# Designing a minibinder for acyl-ACP thioesterase

The target is an acyl-ACP thioesterase from Gammaproteobacteria.

Target sequence: MNNYHFPIQVVAADIDEMGHVNNARYVNWMQDAATAHWVNITSAQQRSNYLWVVRRHQIDYLRPALMGDALVCQTWVDNCRGALCTRHYRITRGEELLLRAYSQWCMIGNINKQARPMRIPKDIVALFAKAP

Starting binder sequence: MKIKISEDEAEAVLFFIEGPGVDVDNLSDEAYNRGEKIALIILDKFEKASEEKKKKFDDVLASNITIVGPLQIEVSKEGVKKVAKFLEKFLEEN

Predicted starting complex, target first:
């Protein structure tokens, strides 16, 4: 499984009036990690052919992140099924698990001159499955 | 082409034609994969159809689905049944 590690530095703009990271900010970090992983394993030519639309996020907020925390978002993709796949996320502070999540993503391609769900190509599935 | 299309296969066809908002999570792999193949055949025949046939196709889908956002639709169980029968007829006639 291709596992990607995305570093995150918590800054003042991330903090709400409760002194914790705003819950919506975690979704932005998940999206940033997903994008970084996708860019890391693909070429620009591959990326020009495909788009992704999220269908669902499921997020467990286990522990709050705090001002000044250095976090890592670990992310990987599995369960590719036609146009759909599952992306997983774990955000940690050292050994502490702060967030566990998954998203269902749909690949979009040009099918008969329109943007439509498209079966994830075997070479892309292989990139997600390949151990670093 | 004369084939039967189940309600589950029609849902898969709608997913691949209309967008990722159609709920396909509980479909068997067989229905999902067959629905994909059927959708590609339908899109090919639709592309080659007259403008009159394209409009009729679009009108039938519009009568049985609700567009709720970009790449998102809602369809009732009854709507899926009607779409399945229409798609069977479309394939037989084209």
């Amino acid at each position: 499984m291709n596992n990607y590690h995305f570093p995150i530095q918590v800054v003042a703009a991330d903090i709400d009036e409760m002194g914790h990271v705003n819950n919506a900010r975690y979704v932005n970090w998940m999206q940033d990690a997903a994008t970084a992983h996708w860019v890391n394993i693909t070429s620009a030519q591959q990326r020009s052919n495909y788009l992704w639309v999220v269908r669902r996020h499921q997020i467990d907020y286990l522990r709050p992140a705090l001002m000044g925390d250095a976090l890592v978002c670990q992310t990987w993709v599995d369960n590719c099924r036609g146009a759909l796949c599952t992306r997983h996320y774990r955000i940690t502070r050292g050994e502490e698990l702060l967030l566990r999540a998954y998203s269902q993503w749909c690949m979009i391609g040009n099918i008969n001159k329109q943007a439509r769900p498209m079966r994830i190509p075997k070479d892309i599935v292989a990139l997600f499955a390949k151990a670093p | 082409m004369k084939i039967k299309i189940s309600e589950d296969e029609a849902e898969a066809v709608l997913f691949f034609i209309e967008g990722p908002g159609v709920d396909v999570d509980n479909l068997s792999d067989e229905a999902y994969n067959r629905g994909e193949k059927i959708a590609l055949i339908i899109l090919d025949k639709f592309e080659k159809a007259s403008e009159e046939k394209k409009k009729k196709f679009d009108d039938v889908l519009a009568s049985n689905i609700t567009i709720v956002g970009p790449l998102q639709i809602e369809v009732s169980k009854e709507g899926v049944k009607k779409v399945a029968k229409f798609l069977e007829k479309f394939l037989e006639e084209n």

Every structure and binding effect described here is computed rather than measured.

## The binder's first helix, loop and second helix

In silico, the Ile17→Glu/Pro20→Leu/Val22→Glu variant's affinity falls far below that of the parent, the best design so far. In the parent, Pro20 rests against the target's Val53, Arg55, Cys106, Ile108 and Pro117. The backbones of Pro20 and Val22 hydrogen-bond to target Arg55, and that of Ile17 to Arg116. The variant has no reliable binding pose. Losing the rigid proline may disturb the loop, but the mutations cannot be judged separately.

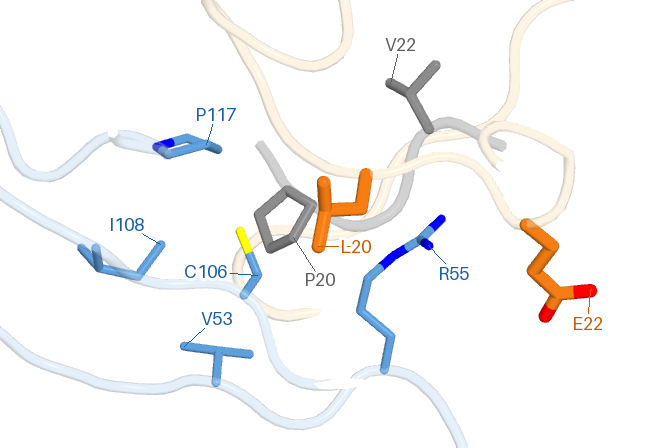
Pro20→Leu and Val22→Glu overlaid on the parent's pose near target Val53, Arg55, Cys106, Ile108 and Pro117, with old side chains gray, new ones orange and target residues blue. Only one of the repeated predictions is pictured each time, with dashes for its possible hydrogen bonds; the discussion ignores those that don't recur across predictions.

Carrying Leu27→Phe/Tyr32→Phe/Ala84→Arg, the modelled complex appears far less stable than the parent's. The binder's Tyr32 normally hydrogen-bonds to the backbone of target Arg81 and Ala83, and Leu27 binds Arg81 through its own backbone. Binder Ala84 makes no lasting contact. Phenylalanine lacks tyrosine's hydroxyl, one possible reason why this variant cannot be placed with confidence.

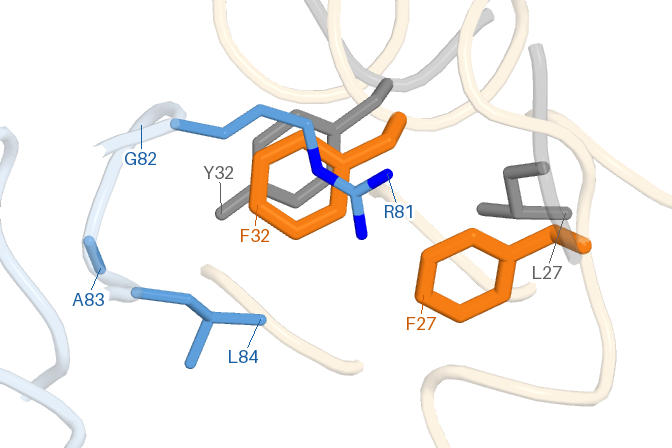
Tyr32→Phe and Leu27→Phe beside target Arg81, Gly82, Ala83 and Leu84.

Per the model, Phe16→Tyr/Asp23→Glu/Glu36→Asn probably impairs recognition of the target severely. In the parent, Phe16 lies against target Pro117, Asp23 grazes Arg55, and Glu36 forms a salt bridge with Arg119. Neutral asparagine cannot supply that charge pairing, though with no dependable pose the cause remains open.

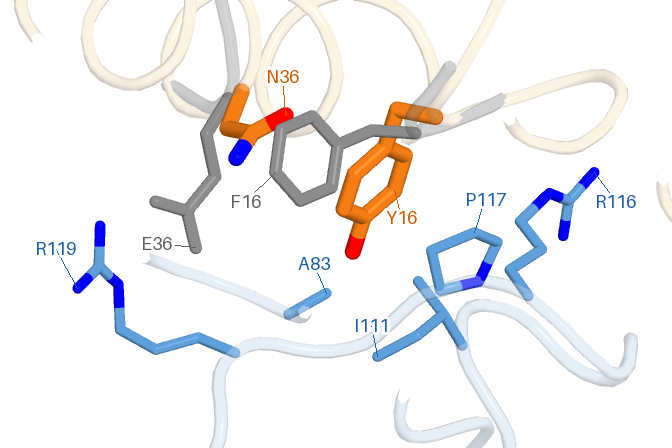
Phe16→Tyr and Glu36→Asn overlaid on the parent's pose, with target Ala83, Pro117 and Arg119.

The computed affinity of Asn33→Asp/Asp44→Asn/Gln72→Asn improves over the parent's. At binder position 33, a hydrogen bond to target Arg119 becomes a salt bridge. Position 44 still only brushes target Asn112, position 72 stays clear of the target, and binder Pro20 loses touch with Val53. Placing an acid beside an arginine is a plausible source of the gain, although it is not tested alone. This variant becomes the parent.

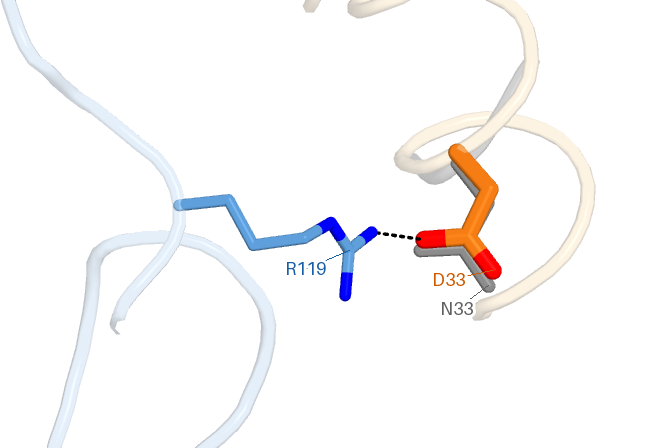
Asn33→Asp next to target Arg119.

## The hydrophobic patch and the arginines around it

With Phe15→Met, the predicted complex looks much less stable than the parent's. Phe15, on the binder's first helix, sits against the target's Leu84 and Pro117, and with methionine no convincing pose emerges. Methionine is also hydrophobic, so the patch seems to need something more specific, perhaps a flat, rigid ring.

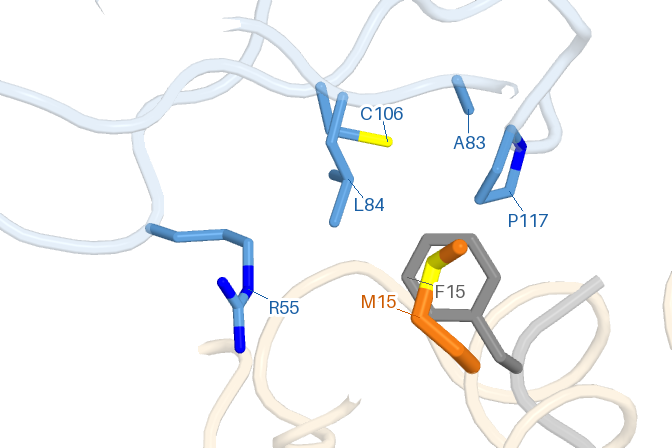
Phe15→Met among target Arg55, Ala83, Leu84, Cys106 and Pro117.

According to the model, Leu27→Ala/Tyr32→His/Glu36→Asp is likely to weaken recognition greatly. The parent uses Leu27 and Tyr32 to hold the target loop around Arg81, and Glu36 to pair with Arg119. Histidine is shorter than tyrosine, and aspartate than glutamate, so both may fall short of their partners. The variant gives no trustworthy pose in which to check this.

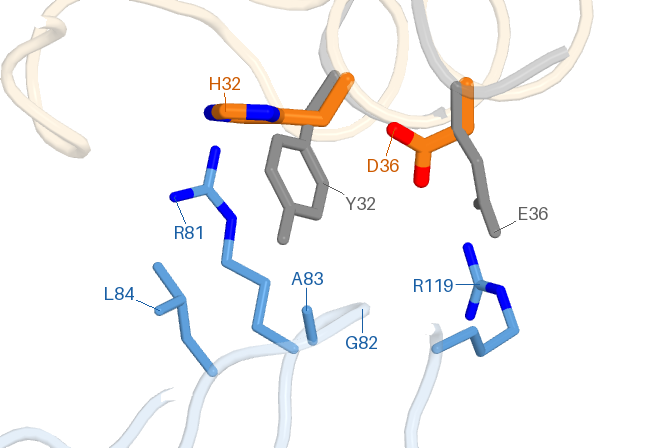
Tyr32→His and Glu36→Asp overlaid on the parent's pose, with target Arg81, Gly82, Ala83 and Arg119.

In silico, affinity drops steeply for Phe15→Leu/Asp25→Ser/Asp29→Asn. The parent's Asp25 forms salt bridges with target Arg55 and Arg56, and Asp29 with Arg81. The variant removes these charges along with the ring that meets target Leu84 and Pro117. Any of these losses might explain why it finds no settled position.

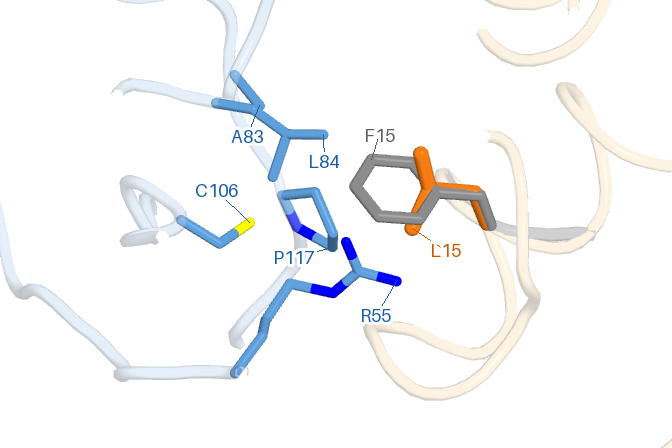
Phe15→Leu overlaid on the parent's pose near target Ala83, Leu84, Cys106 and Pro117.

Carrying Asp25→Ser/Asp29→Glu/Leu71→Tyr, the computed complex appears far less stable than the parent's and has no well-defined arrangement. Glutamate keeps the charge that faces target Arg81, but serine again gives up the salt bridges to Arg55 and Arg56. Tyrosine also adds bulk where binder Leu71 touches target Val53. Suspicion falls on the loss of Asp25, though it is never mutated alone.

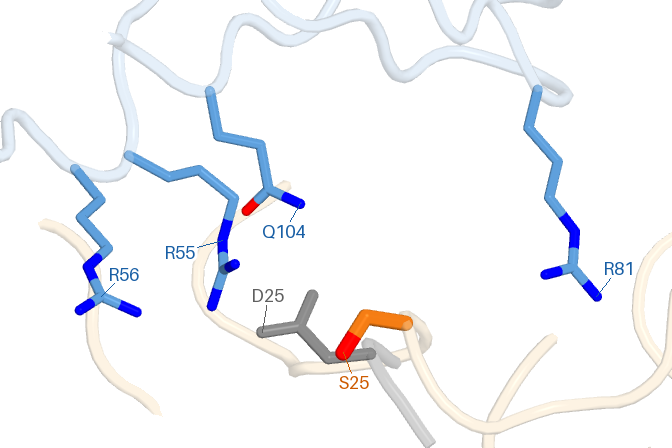
Asp25→Ser with target Arg55, Arg56, Arg81 and Gln104.

Per the model, Gly19→Met probably does serious harm to recognition. Gly19 opens the binder's loop and only skims target Pro117, yet the variant cannot be positioned reliably. So faint a contact does not explain the result. The loop may need a backbone shape that favors glycine, or there may be no room for a side chain.

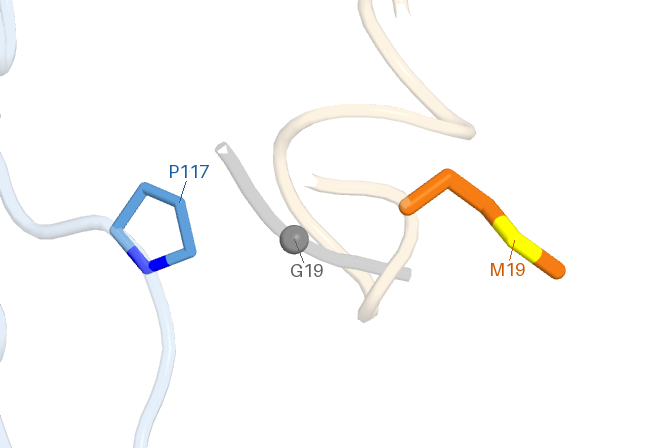
Gly19→Met overlaid on the parent's pose beside target Pro117.

Predicted affinity rises above the parent's with Phe16→Tyr alone. The ring keeps its contact with target Pro117, now also meets Ala83, and gains a hydrogen bond to the Ala83 backbone. The added hydroxyl is the likely reason for the gain. Elsewhere, binder Asp29 settles against Arg81, while Leu27 loses its hydrogen bond to Arg81 and Asp33 its salt bridge to Arg119.

Tyr16 is carried forward. Its earlier appearance with Asp23→Glu/Glu36→Asn suggests that companions can mask a useful mutation.

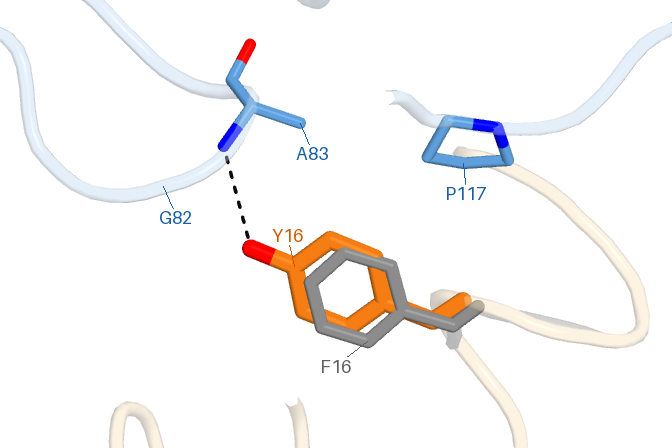
Phe16→Tyr beside target Gly82, Ala83 and Pro117.

Bearing Phe15→Trp/Gly19→Ile/Leu71→Val, the modelled complex seems much less stable than the parent's, and no credible pose is found. Phe15 in this parent touches target Ala83, Leu84, Cys106 and Pro117, a site tryptophan may overfill. However, the variant also replaces the sensitive Gly19 and shortens the side chain that reaches target Val53, so tryptophan cannot be singled out.

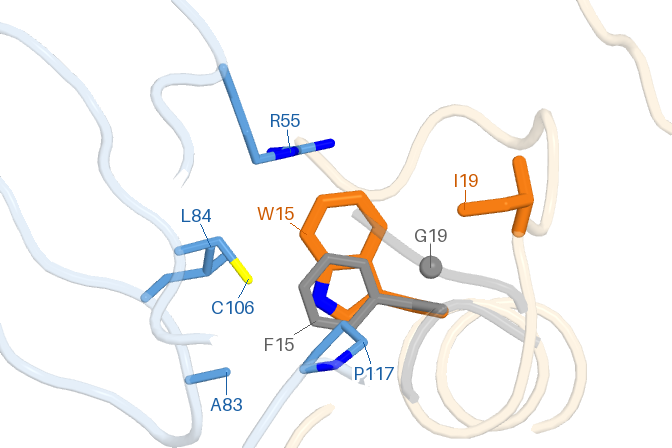
Phe15→Trp and Gly19→Ile overlaid on the parent's pose near target Ala83, Leu84, Cys106 and Pro117.

The model suggests that Asp29→Met/Asp33→Thr/Phe46→Leu strongly impairs recognition. In the parent, both aspartates now form salt bridges with target Arg81. Met29 keeps only a nonpolar contact with it, Thr33 just grazes Arg119, and position 46 loses its faint contact with Asn112. The binder shifts, parting its Tyr16 from target Ala83 and its Tyr32 from Leu84. The acids may therefore help hold the aromatic residues in place.

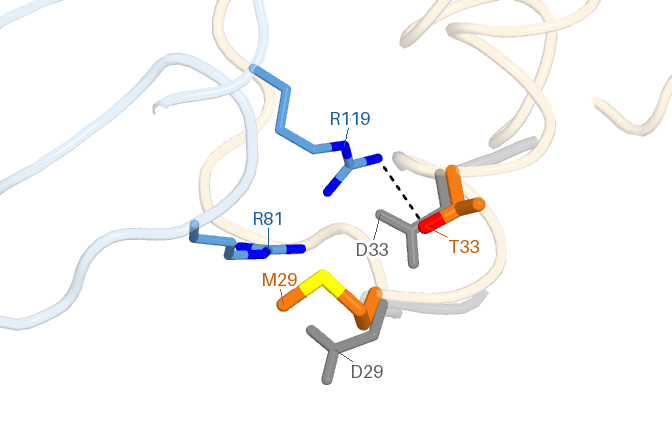
Asp29→Met and Asp33→Thr near target Arg81 and Arg119, with the parent overlaid on the variant's pose.

In silico, the Phe15→Val variant's affinity declines sharply from the parent's, and its placement is uncertain. Valine is small and branches close to the backbone, so it probably cannot span target Ala83, Leu84, Cys106 and Pro117 as the ring does. As with methionine, being hydrophobic appears insufficient.

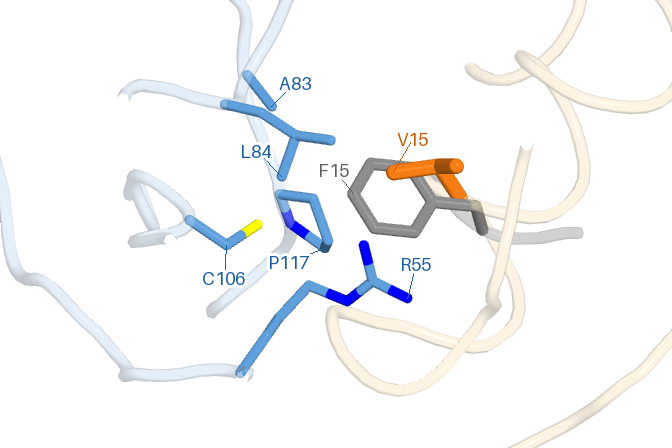
Phe15→Val facing target Ala83, Leu84, Cys106 and Pro117.

## The binder's outer surface, core contacts and rim

Carrying Lys82→Glu, the predicted complex appears about as stable as the parent's. This position on the binder's fourth helix has no persistent target contact with either side chain, which may be why a charge reversal is tolerated. The parent keeps its lysine.

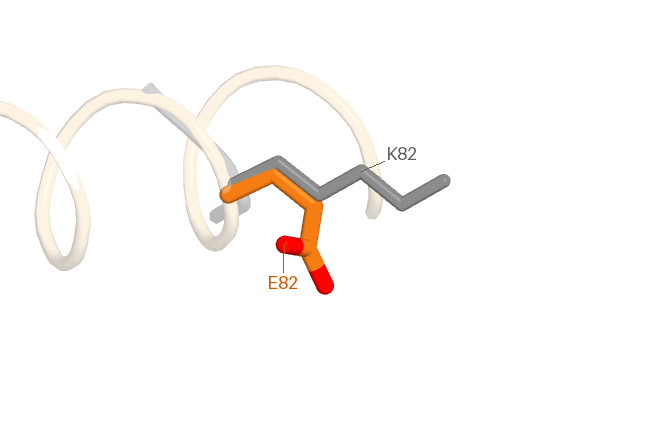
Lys82→Glu on the binder, with no target residue close enough to draw.

Per the model, Phe15→Thr probably undermines recognition badly, leaving no dependable pose. Threonine is about the size of valine and brings a hydroxyl to the nonpolar patch around target Leu84 and Pro117. The common thread with methionine and valine seems to be the loss of phenylalanine's shape.

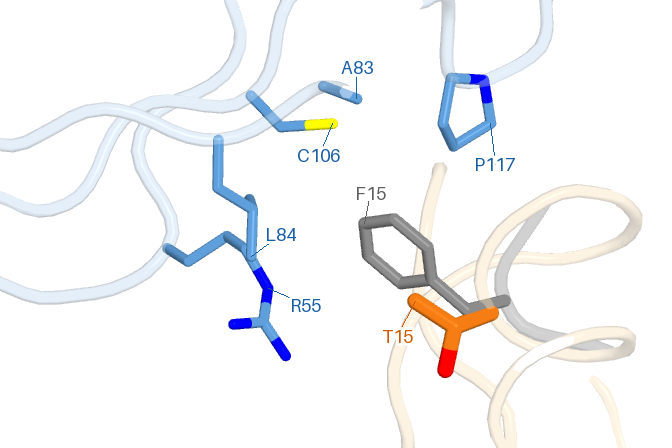
Phe15→Thr overlaid on the parent's pose near target Ala83, Leu84, Cys106 and Pro117.

The computed affinity of Ile17→Thr is on par with the parent's. The hydrogen bond to target Arg116 comes from the binder's backbone, so threonine can make it just as isoleucine does. Binder Phe15 gains a contact with target Arg55, without evident benefit. Ile17 is retained.

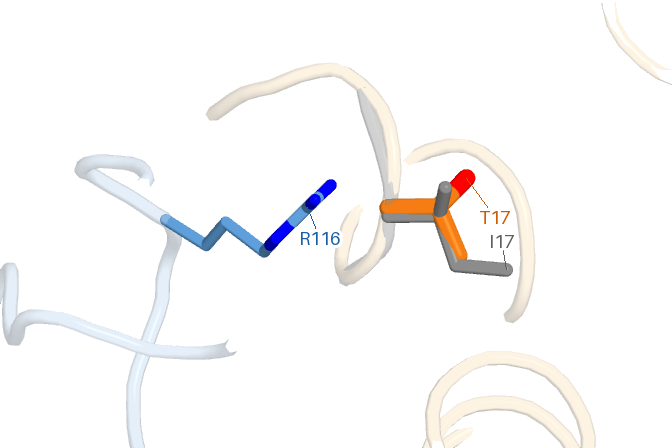
Ile17→Thr beside target Arg116.

With Glu18→Lys/Asp59→Glu/Val68→Lys, the modelled complex appears more stable than the parent's. These positions lie on the binder's first helix, third helix and first strand, and none makes a lasting target contact before or after. Contacts therefore do not explain the gain, which might arise from the binder's own fold or charge distribution. All three mutations pass into the parent.

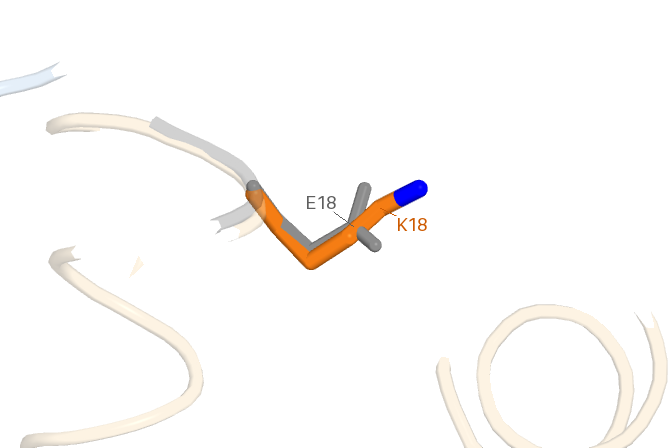
Glu18→Lys on the binder, with no target residue near enough to show.

In the model, Ile17→Glu/Leu43→Lys/Leu71→Val probably impairs recognition to a large degree. Glu17 forms a salt bridge with target Arg116 in place of the backbone hydrogen bond. Lys43 loses both the leucine's contact with Arg116 and its backbone hydrogen bond to Asn112, and Val71 no longer reaches target Val53. Lysine may be repelled by the arginine, and the new salt bridge apparently cannot offset the losses. The parent is unchanged.

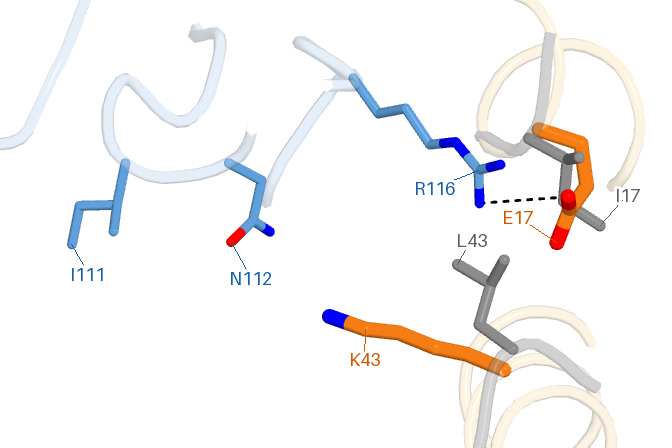
Leu43→Lys and Ile17→Glu near target Ile111, Asn112 and Arg116.

## The interface as a whole

The best design overall carries Phe16→Tyr/Glu18→Lys/Asn33→Asp/Asp44→Asn/Asp59→Glu/Val68→Lys/Gln72→Asn. It is predicted to bind far better than the starting binder, through a confidently modelled interface.

Final binder sequence: MKIKISEDEAEAVLFYIKGPGVDVDNLSDEAYDRGEKIALIILNKFEKASEEKKKKFDEVLASNITIKGPLNIEVSKEGVKKVAKFLEKFLEEN

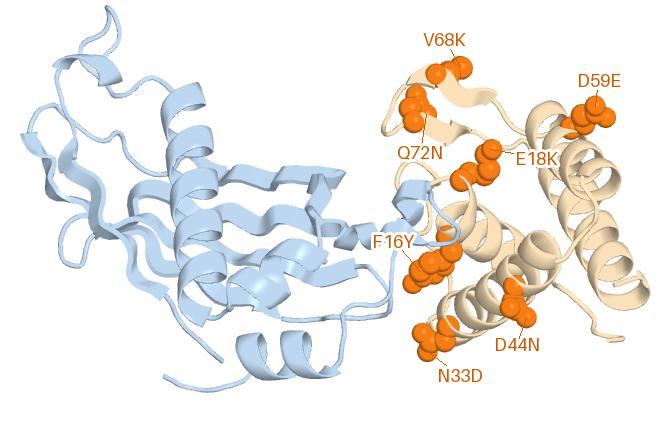
The final complex, with the target pale blue, the binder pale orange and side chains that differ from the start as orange spheres.

The predictions favor a binder that covers the target's hydrophobic patch with well-fitted rings. Phe15 meets target Ala83, Leu84 and Pro117, while Pro20 lies against Cys106, Ile108 and Pro117. Tyrosines at binder positions 16 and 32 add hydrogen bonds to the backbone of the target loop from Arg81 to Ala83. The evidence is firmest for Phe15, Tyr16 and Gly19, each supported by single mutations.

Around this patch, the predictions favor acids facing the target's arginines: Asp25 for Arg55 and Arg56, Asp29 and Asp33 for Arg81, and Glu36 for Arg119. Binder leucines 43 and 71 supply nonpolar contacts with target Arg116 and Val53. These preferences rest on combined mutations and are less certain. Backbone hydrogen bonds from binder positions 17, 20, 22 and 43 complete the interface.

The models argue against replacing Phe15, adding bulk at Gly19, neutralizing the interface acids, or trading the leucines' contacts for a new salt bridge.